Editing an antibody Fv against adenovirus E1B small T-antigen

The target was the E1B protein, small T-antigen, of Human mastadenovirus E.

Target sequence: MEIWTVLEDFHKTRQLLENASNGVSHLWRFCFGGDLAKLVYRAKQDYREQFEDILRECPSLFDALNLGHQSHFNQRISRALDFTTPGRTTAAVAFFAFIFDKWSQETHFSRDYQLDFLAVALWRTWKCQRLNAIPATCRYSR

Starting Fv, with each chain numbered sequentially: VH: EVQLQQSGAELVRPGASVKLSCTASGFTLSKYIMHWVKQRPEQGLEWIGRILASKGLIRYAPKFQDKATITADTSSNTAYLQLSSLTSEDTAVYYCTRTDSSNPTLLLYWGQGTTLTVSS VL: DIQMTQTTSSLSASLGDRVTISCRASQDIFKFVNWYQQKPDGTVKLLIYYASRLQSGVPSRFSGSGSGTDYSLTISNLEQEDIATYFCQQYFGVPITFGGGTKVEIK

Modelled complex:
């Protein structure tokens, strides 16, 4: 199934993000995760250094996450994300999975809350970019 | 053990300001997200805003941006809601509430509410 | 803003009845719905979160369901202590918003 088709469905987006995270065992992902989750997980590992560099340049990112500031987080992250091709989209989803792994190490918030927050943020960012919406009319980016 | 004790009922005139308080016991207030909620019988419950005092971060609902000021005093473990330019529309019960420790979308602990009456 | 509508503002039921309270969102909110109970004395308590998950310490006679725009709270066996007003609340969008409430009374 094409990654863009998955991102149109919020619940499939959430499941993809979870299945590409370190919270799912390698064996389970291999057996039941599906090809797309394996691809996203691989991209997460391949781009690890680039993702670490982005986090170093955005030290307040986890403050936004820890405060539930969805619109602030989306604004900070949207400039770094590119959904124009399936490959770039895979890398974008991998970045969210990387953030999920890092955030889970730095917060006492539940995995379900963290996943819900990041899935909403990913889905909203995707919606705004695919619609090529002007910031004033795209309520998901605010 | 976790408790939120709100200040007593207020009767104020239109045009005045008032500052309502919410004192926490059983936890350190500045470490948790605190919310304020307004309740009028015909309007139901309305979210005013939230504060995380340890980070100095505050967010208001747009409707209350020019009406409400949310603050906290860490030394007294107390959150405050200040309402300005009072009108009859501000007559309501005001609640403070603290989120769950692991899920900040859950308004888990509620104060007893403070009744504000704005009367000419 | 996302509007939450509880069209029934008041209902009367007998002890032991099964009571269902409805809530409708102005857009899909993907089960990001909490339910609160407000007792006559003003005491407020979280009952249900994420549309159907029971909060710790809440009796199992309370349950929640729904998806998309339509959500409900069910009390399977109404008790005297369940006399209260029940509010739904969405947390998908900001500002968070509440339904108008449904008051449950004993006949």
């Amino acid at each position: 199934m094409e990654i863009w088709t998955v991102l149109e469905d919020f619940h499939k987006t959430r499941q993809l993000l979870e299945n590409a995270s370190n919270g799912v065992s390698h064996l389970w992902r291999f057996c039941f995760g599906g090809d797309l989750a394996k691809l996203v997980y691989r991209a997460k590992q391949d781009y690890r250094e680039q993702f670490e560099d982005i986090l170093r340049e955005c030290p307040s990112l986890f403050d936004a996450l820890n405060l539930g500031h969805q619109s602030h987080f989306n604004q900070r992250i949207s400039r770094a994300l590119d959904f124009t091709t399936p490959g770039r989209t895979t890398a974008a989803v991998a970045f969210f999975a990387f953030i999920f792994d890092k955030w889970s190490q730095e917060t006492h918030f539940s995995r379900d809350y963290q996943l819900d927050f990041l899935a909403v943020a990913l889905w909203r960012t995707w919606k705004c970019q695919r619609l090529n919406a002007i910031p004033a009319t795209c309520r998901y980016s605010r | 053990e976790v408790q939120l004790q709100q200040s007593g009922a207020e009767l104020v005139r239109p045009g005045a300001s008032v500052k309502l308080s919410c004192t926490a016991s059983g936890f350190t207030l500045s470490k948790y997200i605190m919310h304020w909620v307004k309740q009028r019988p015909e309007q139901g419950l309305e979210w005013i805003g939230r504060i995380l005092a340890s980070k100095g971060l505050i967010r208001y609902a747009p409707k209350f941006q020019d009406k409400a000021t949310i603050t906290a005093d860490t030394s007294s473990n107390t959150a405050y809601l200040q309402l300005s330019s009072l009108t009859s529309e501000d007559t309501a019960v005001y609640y403070c509430t603290r989120t769950d420790s692991s899920n900040p979308t859950l308004l888990l602990y509620w104060g007893q509410g403070t009744t504000l009456t704005v009367s000419s | 803003d996302i509007q939450m509508t509880q069209t029934t503002s008041s209902l009367s039921a007998s002890l032991g009845d099964r009571v269902t309270i409805s809530c409708r969102a102005s857009q899909d909110i993907f089960k990001f719905v909490n339910w609160y109970q407000q007792k006559p004395d003003g005491t407020v308590k979280l009952l249900i979160y994420y549309a159907s998950r029971l909060q710790s310490g809440v009796p199992s006679r309370f349950s929640g369901s729904g998806s998309g725009t339509d959500y409900s709270l069910t009390i399977s066996n109404l008790e005297q202590e369940d006399i209260a007003t029940y509010f739904c609340q969405q947390y998908f969008g900001v500002p968070i918003t509440f339904g108008g409430g449904t008051k449950v009374e004993i006949k």

Nothing was measured experimentally; all structures and binding effects are computational predictions.

The first variant, VH N103V, sent computed binding sharply down from the starting design. In CDR-H3, the asparagine had rested against target Y113. With valine, no reliable pose emerged, so the cause was uncertain, though a side chain branched close to the backbone may have suited this loop poorly.

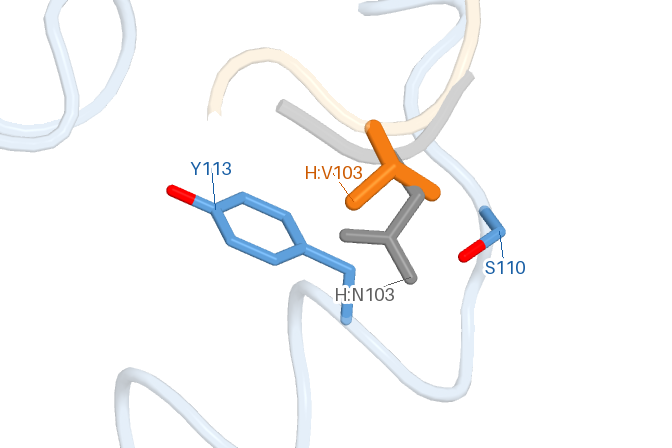
VH N103V near target S110 and Y113, with the old side chain in gray, the new in orange and target residues in blue. Only one of the repeated predictions is pictured each time, with dashes for its possible hydrogen bonds; the text goes by what most predictions agree on, which may be fewer bonds.

One residue along, VH P104V also took computed binding far down. The proline had lain against target F109 and Y113, and the variant could not be placed with confidence. Valine is also nonpolar, so the loss may have involved proline's ring shape or its restraint on the backbone.

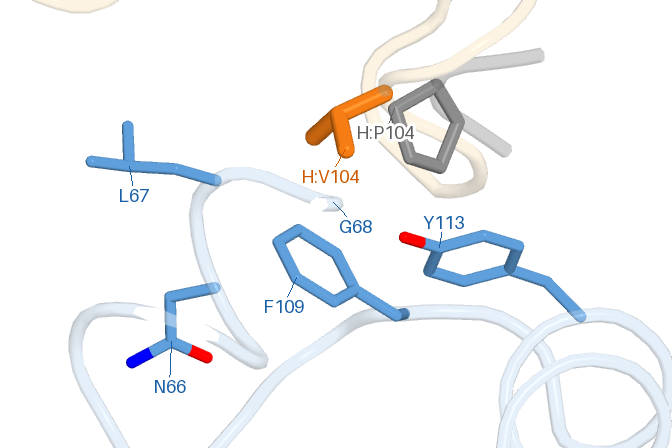
VH P104V with target N66, L67, G68, F109 and Y113.

With VL Y50H, computed binding went up, and this variant replaced the starting design as the incumbent. The CDR-L2 tyrosine had grazed target H11 and D116, whereas histidine grazed only D116. A smaller polar ring may have fitted better beside that acid, but such faint contacts explained little.

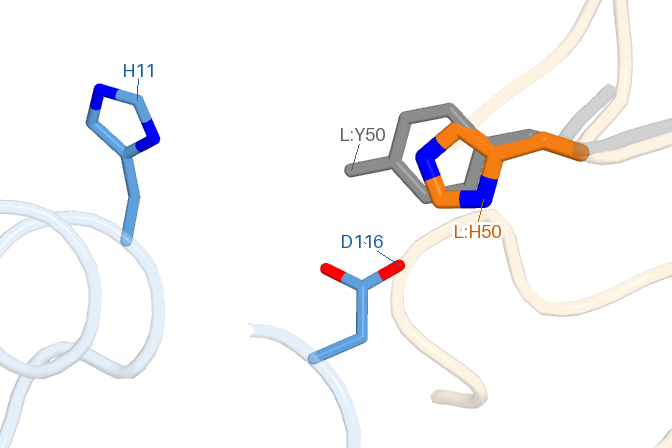
VL Y50H with target H11 and D116.

Computed binding went down with VH K55E/L57N in CDR-H2. The lysine had made no lasting contact, while glutamate put a negative charge near target D63. The leucine had packed against target D63 and L67, while asparagine only brushed L67. The pose shifted: VL H50 gained a hydrogen bond to target D116, but VH R50 lost its bonds to the target backbone and VL F92 its bond to target R124. Repulsion and lost packing were both plausible causes.

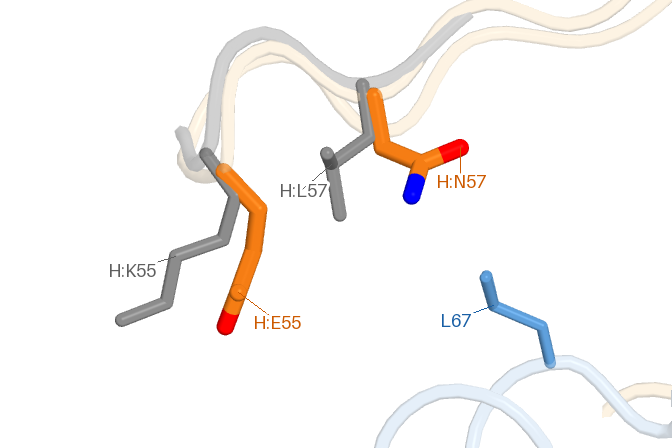
VH K55E/L57N with target L67, the old binder overlaid on the new pose.

VH N103W left computed binding about level, and the incumbent stayed. The asparagine only skimmed target Y113 in the incumbent, whereas tryptophan packed against target S110, D112 and Y113 and hydrogen-bonded to S110. The added contact brought no clear predicted benefit, but it suggested that size alone had not been valine's problem.

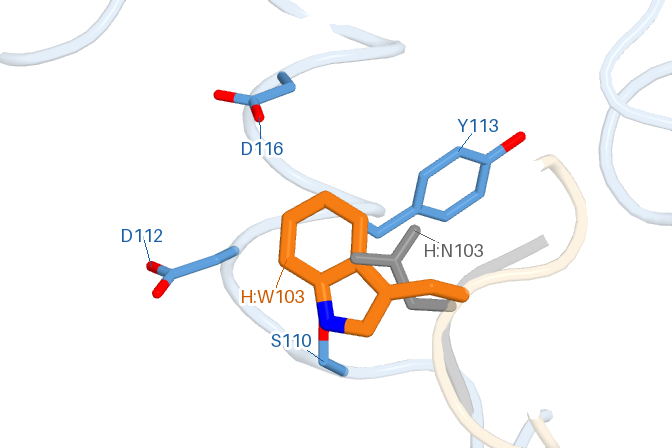
VH N103W with target S110, D112, Y113 and D116.

Combining VH L57I with VL F32W/R53Y drove computed binding steeply down. In the incumbent, VH L57 lay against target D63 and L67, VL F32 against target F10, D116 and V120, and VL R53 formed a salt bridge with target D112. The edits reshaped the packing residues and removed that positive charge, but no dependable pose resulted, and none could be blamed individually.

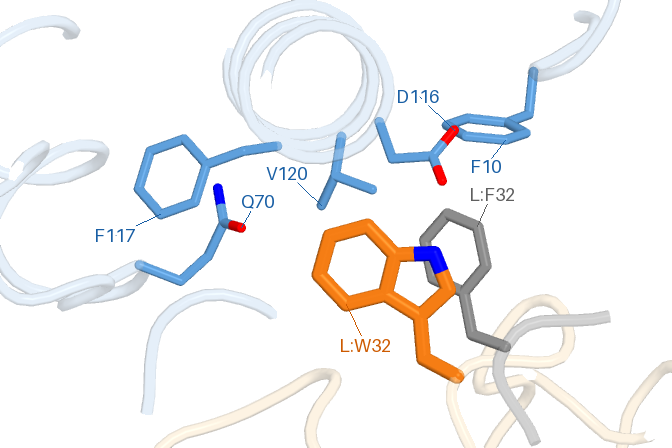
VL F32W with target F10, Q70, D116, F117 and V120.

VH I33W/K55N with VL F92D brought a large fall in computed binding. VH I33, in CDR-H1, had touched target L67, while VH K55 had no regular partner. VL F92, in CDR-L3, had covered target V120, W123 and R124. Crowding at target L67 or placing a charge on a largely nonpolar patch could have hurt, though the pose was too uncertain to tell.

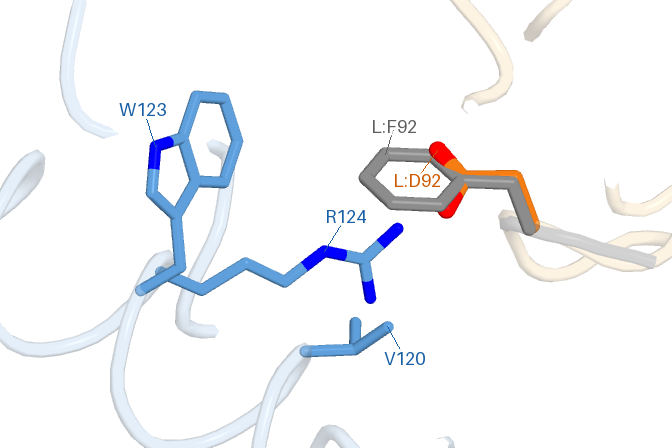
VL F92D with target V120, W123 and R124, the variant overlaid on the earlier pose.

For VH R50I/S102L/P104A, computed binding went far down. VH R50 had hydrogen-bonded to the backbone of target L67 and G68, VH S102 had paired backbone to backbone with target S110, and VH P104 had met target F109 and Y113. The variant had no trustworthy pose. The result fitted a role for the proline without isolating it.

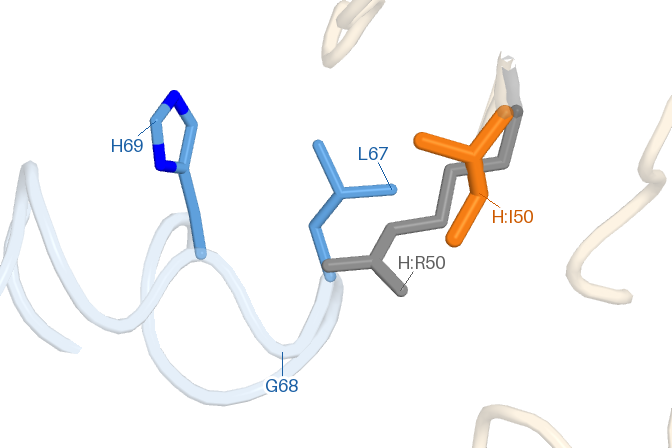
VH R50I with target L67, G68 and H69, the variant overlaid on the earlier pose.

VH R59D sent computed binding sharply up and gave a new incumbent. The CDR-H2 arginine had hydrogen-bonded to target H69 and S71 and leaned on H69. Aspartate kept the bond and packing with target H69, gave up S71 and added contact with L67. A short hydrogen-bond acceptor may have suited the histidine and its surroundings better than a long cation.

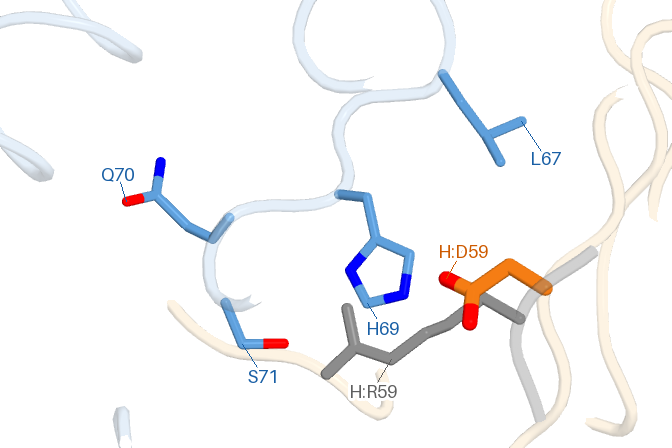
VH R59D with target L67, H69, Q70 and S71.

In the same loop, VH L57F/I58L/D59N moved computed binding down. Phenylalanine retained the contacts with target D63 and L67, and VH position 58 still only grazed L67. Asparagine held on to target H69 but lost L67. That loss or the missing negative charge may have mattered, although the accompanying edits could also have contributed.

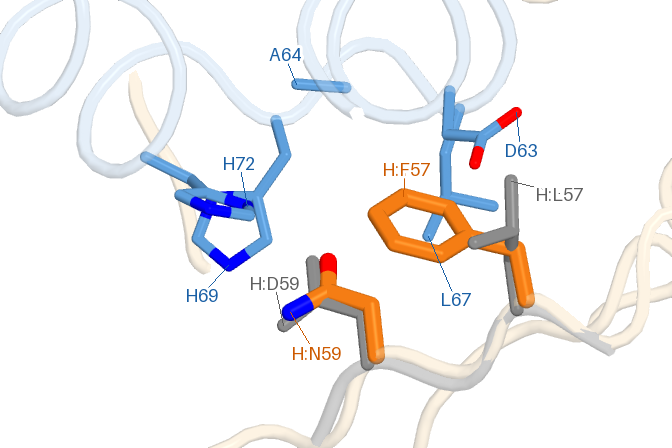
VH L57F/D59N with target D63, A64, L67, H69 and H72.

Computed binding rose with VL H50N/I96W, and both edits were carried forward. The histidine's faint contact with target D116 disappeared, and neither isoleucine nor tryptophan at VL position 96, in CDR-L3, touched the target consistently. The contacts did not explain this gain.

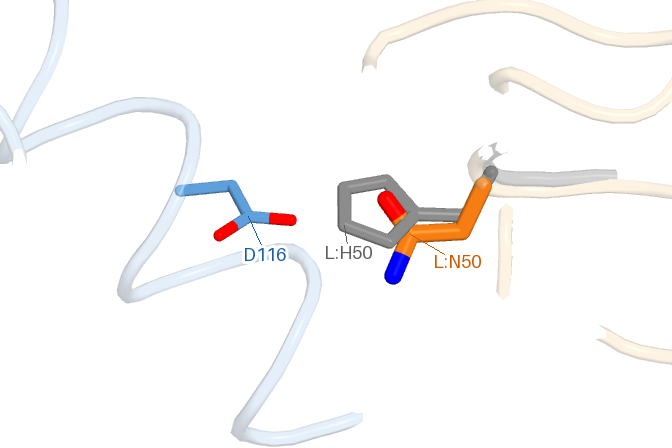
VL H50N with target D116.

VH R50H together with VL K31P/F32N took computed binding up, making this variant the incumbent. In a shifted pose, VH H50 kept packing against target L67 and traded arginine's bonds to the target backbone for packing and a hydrogen bond with target H69, which VH D59 released. In CDR-L1, VL P31 settled against target V120, where lysine had lacked a stable contact, while VL N32 gave up phenylalanine's packing and only brushed target Q70 and V120. VH L52 and P104 also gained contact with target L67. The benefit could be assigned only to the edits as a group.

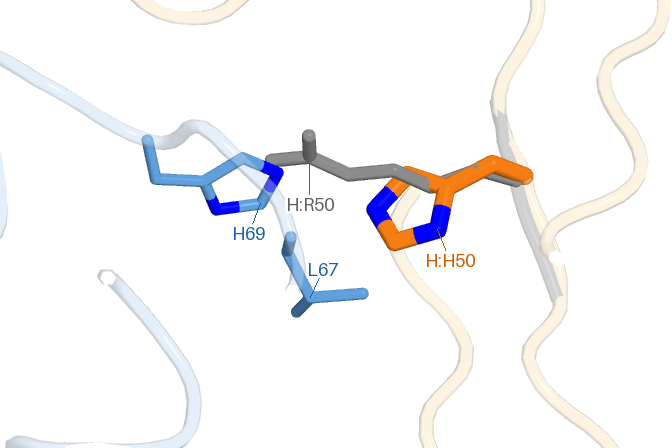
VH R50H with target L67 and H69, the old binder overlaid on the new pose.

With VH P104L/T105N, computed binding fell. Leucine kept the proline's contacts with target N66, L67, F109 and Y113 and added G68. Asparagine kept the threonine's contact with target Y113 but lost G68. Since much the same surface stayed covered, altered loop shape or rigidity was a possible cause.

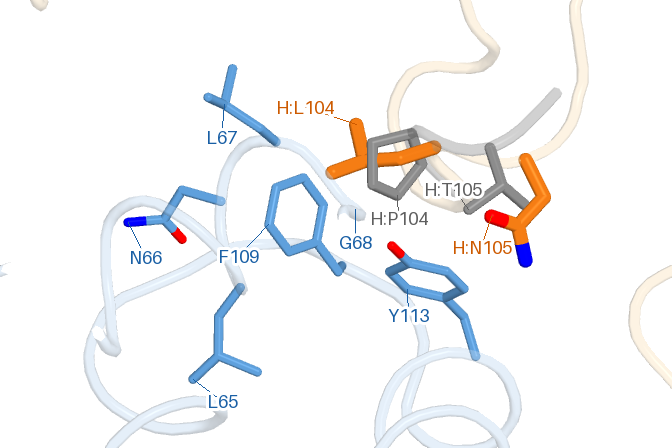
VH P104L/T105N with target L65, N66, L67, G68, F109 and Y113.

VL P31I/W96Y pushed computed binding far down. Isoleucine lost the proline's contact with target V120. Tyrosine hydrogen-bonded to the backbone of target L67, where the incumbent's tryptophan had lightly touched L67 and G68. Elsewhere, VL D28 lost its salt bridge with target R124, and VH P104 and T105 came off target L67 and G68, respectively. These losses may have outweighed the new bond.

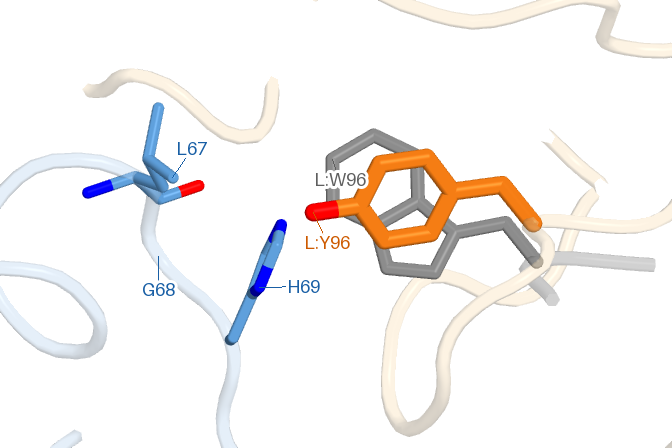
VL W96Y with target L67, G68 and H69.

The best design overall carried VH R50H/R59D and VL K31P/F32N/Y50N/I96W. Its computed binding was far above that of the start, and its interface was predicted with confidence.

Its sequence: VH: EVQLQQSGAELVRPGASVKLSCTASGFTLSKYIMHWVKQRPEQGLEWIGHILASKGLIDYAPKFQDKATITADTSSNTAYLQLSSLTSEDTAVYYCTRTDSSNPTLLLYWGQGTTLTVSS VL: DIQMTQTTSSLSASLGDRVTISCRASQDIFPNVNWYQQKPDGTVKLLIYNASRLQSGVPSRFSGSGSGTDYSLTISNLEQEDIATYFCQQYFGVPWTFGGGTKVEIK

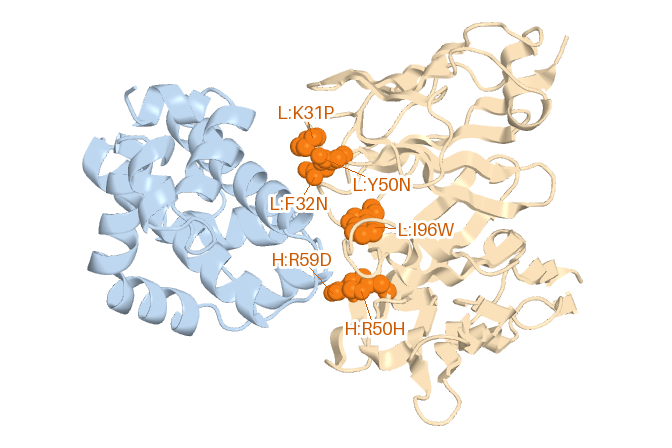
The whole final complex, with the target in pale blue, the binder in pale orange and side chains differing from the start as orange spheres.

The predictions favored nonpolar side chains around target L67, supplied by VH I33, L52 and L57, and shorter polar ones in place of arginine near target H69. Aspartate at VH position 59 gave the largest predicted gain from a single edit, while histidine at VH position 50 was supported only in combination. Against target F109 and Y113, they favored keeping VH P104, flanked by N103 and T105, with VH S102 bonding to the backbone of target S110.

In VL, the favored design placed aromatic F30 against target F10 and W123, compact P31 against target V120, and aromatic F92 against target Q70, S71 and R124. VL D28 and R53 offered opposite charges to target R124 and D116, respectively, and histidine was preferred to tyrosine at VL position 50, with asparagine favored there alongside VL W96. The predictions argued against valine at VH position 103 and against replacing VH P104. On the weaker evidence of combined edits, they also disfavored an acid near target D63 or at VL position 92, and the loss of VL P31. Extra contacts alone did not reliably raise computed binding.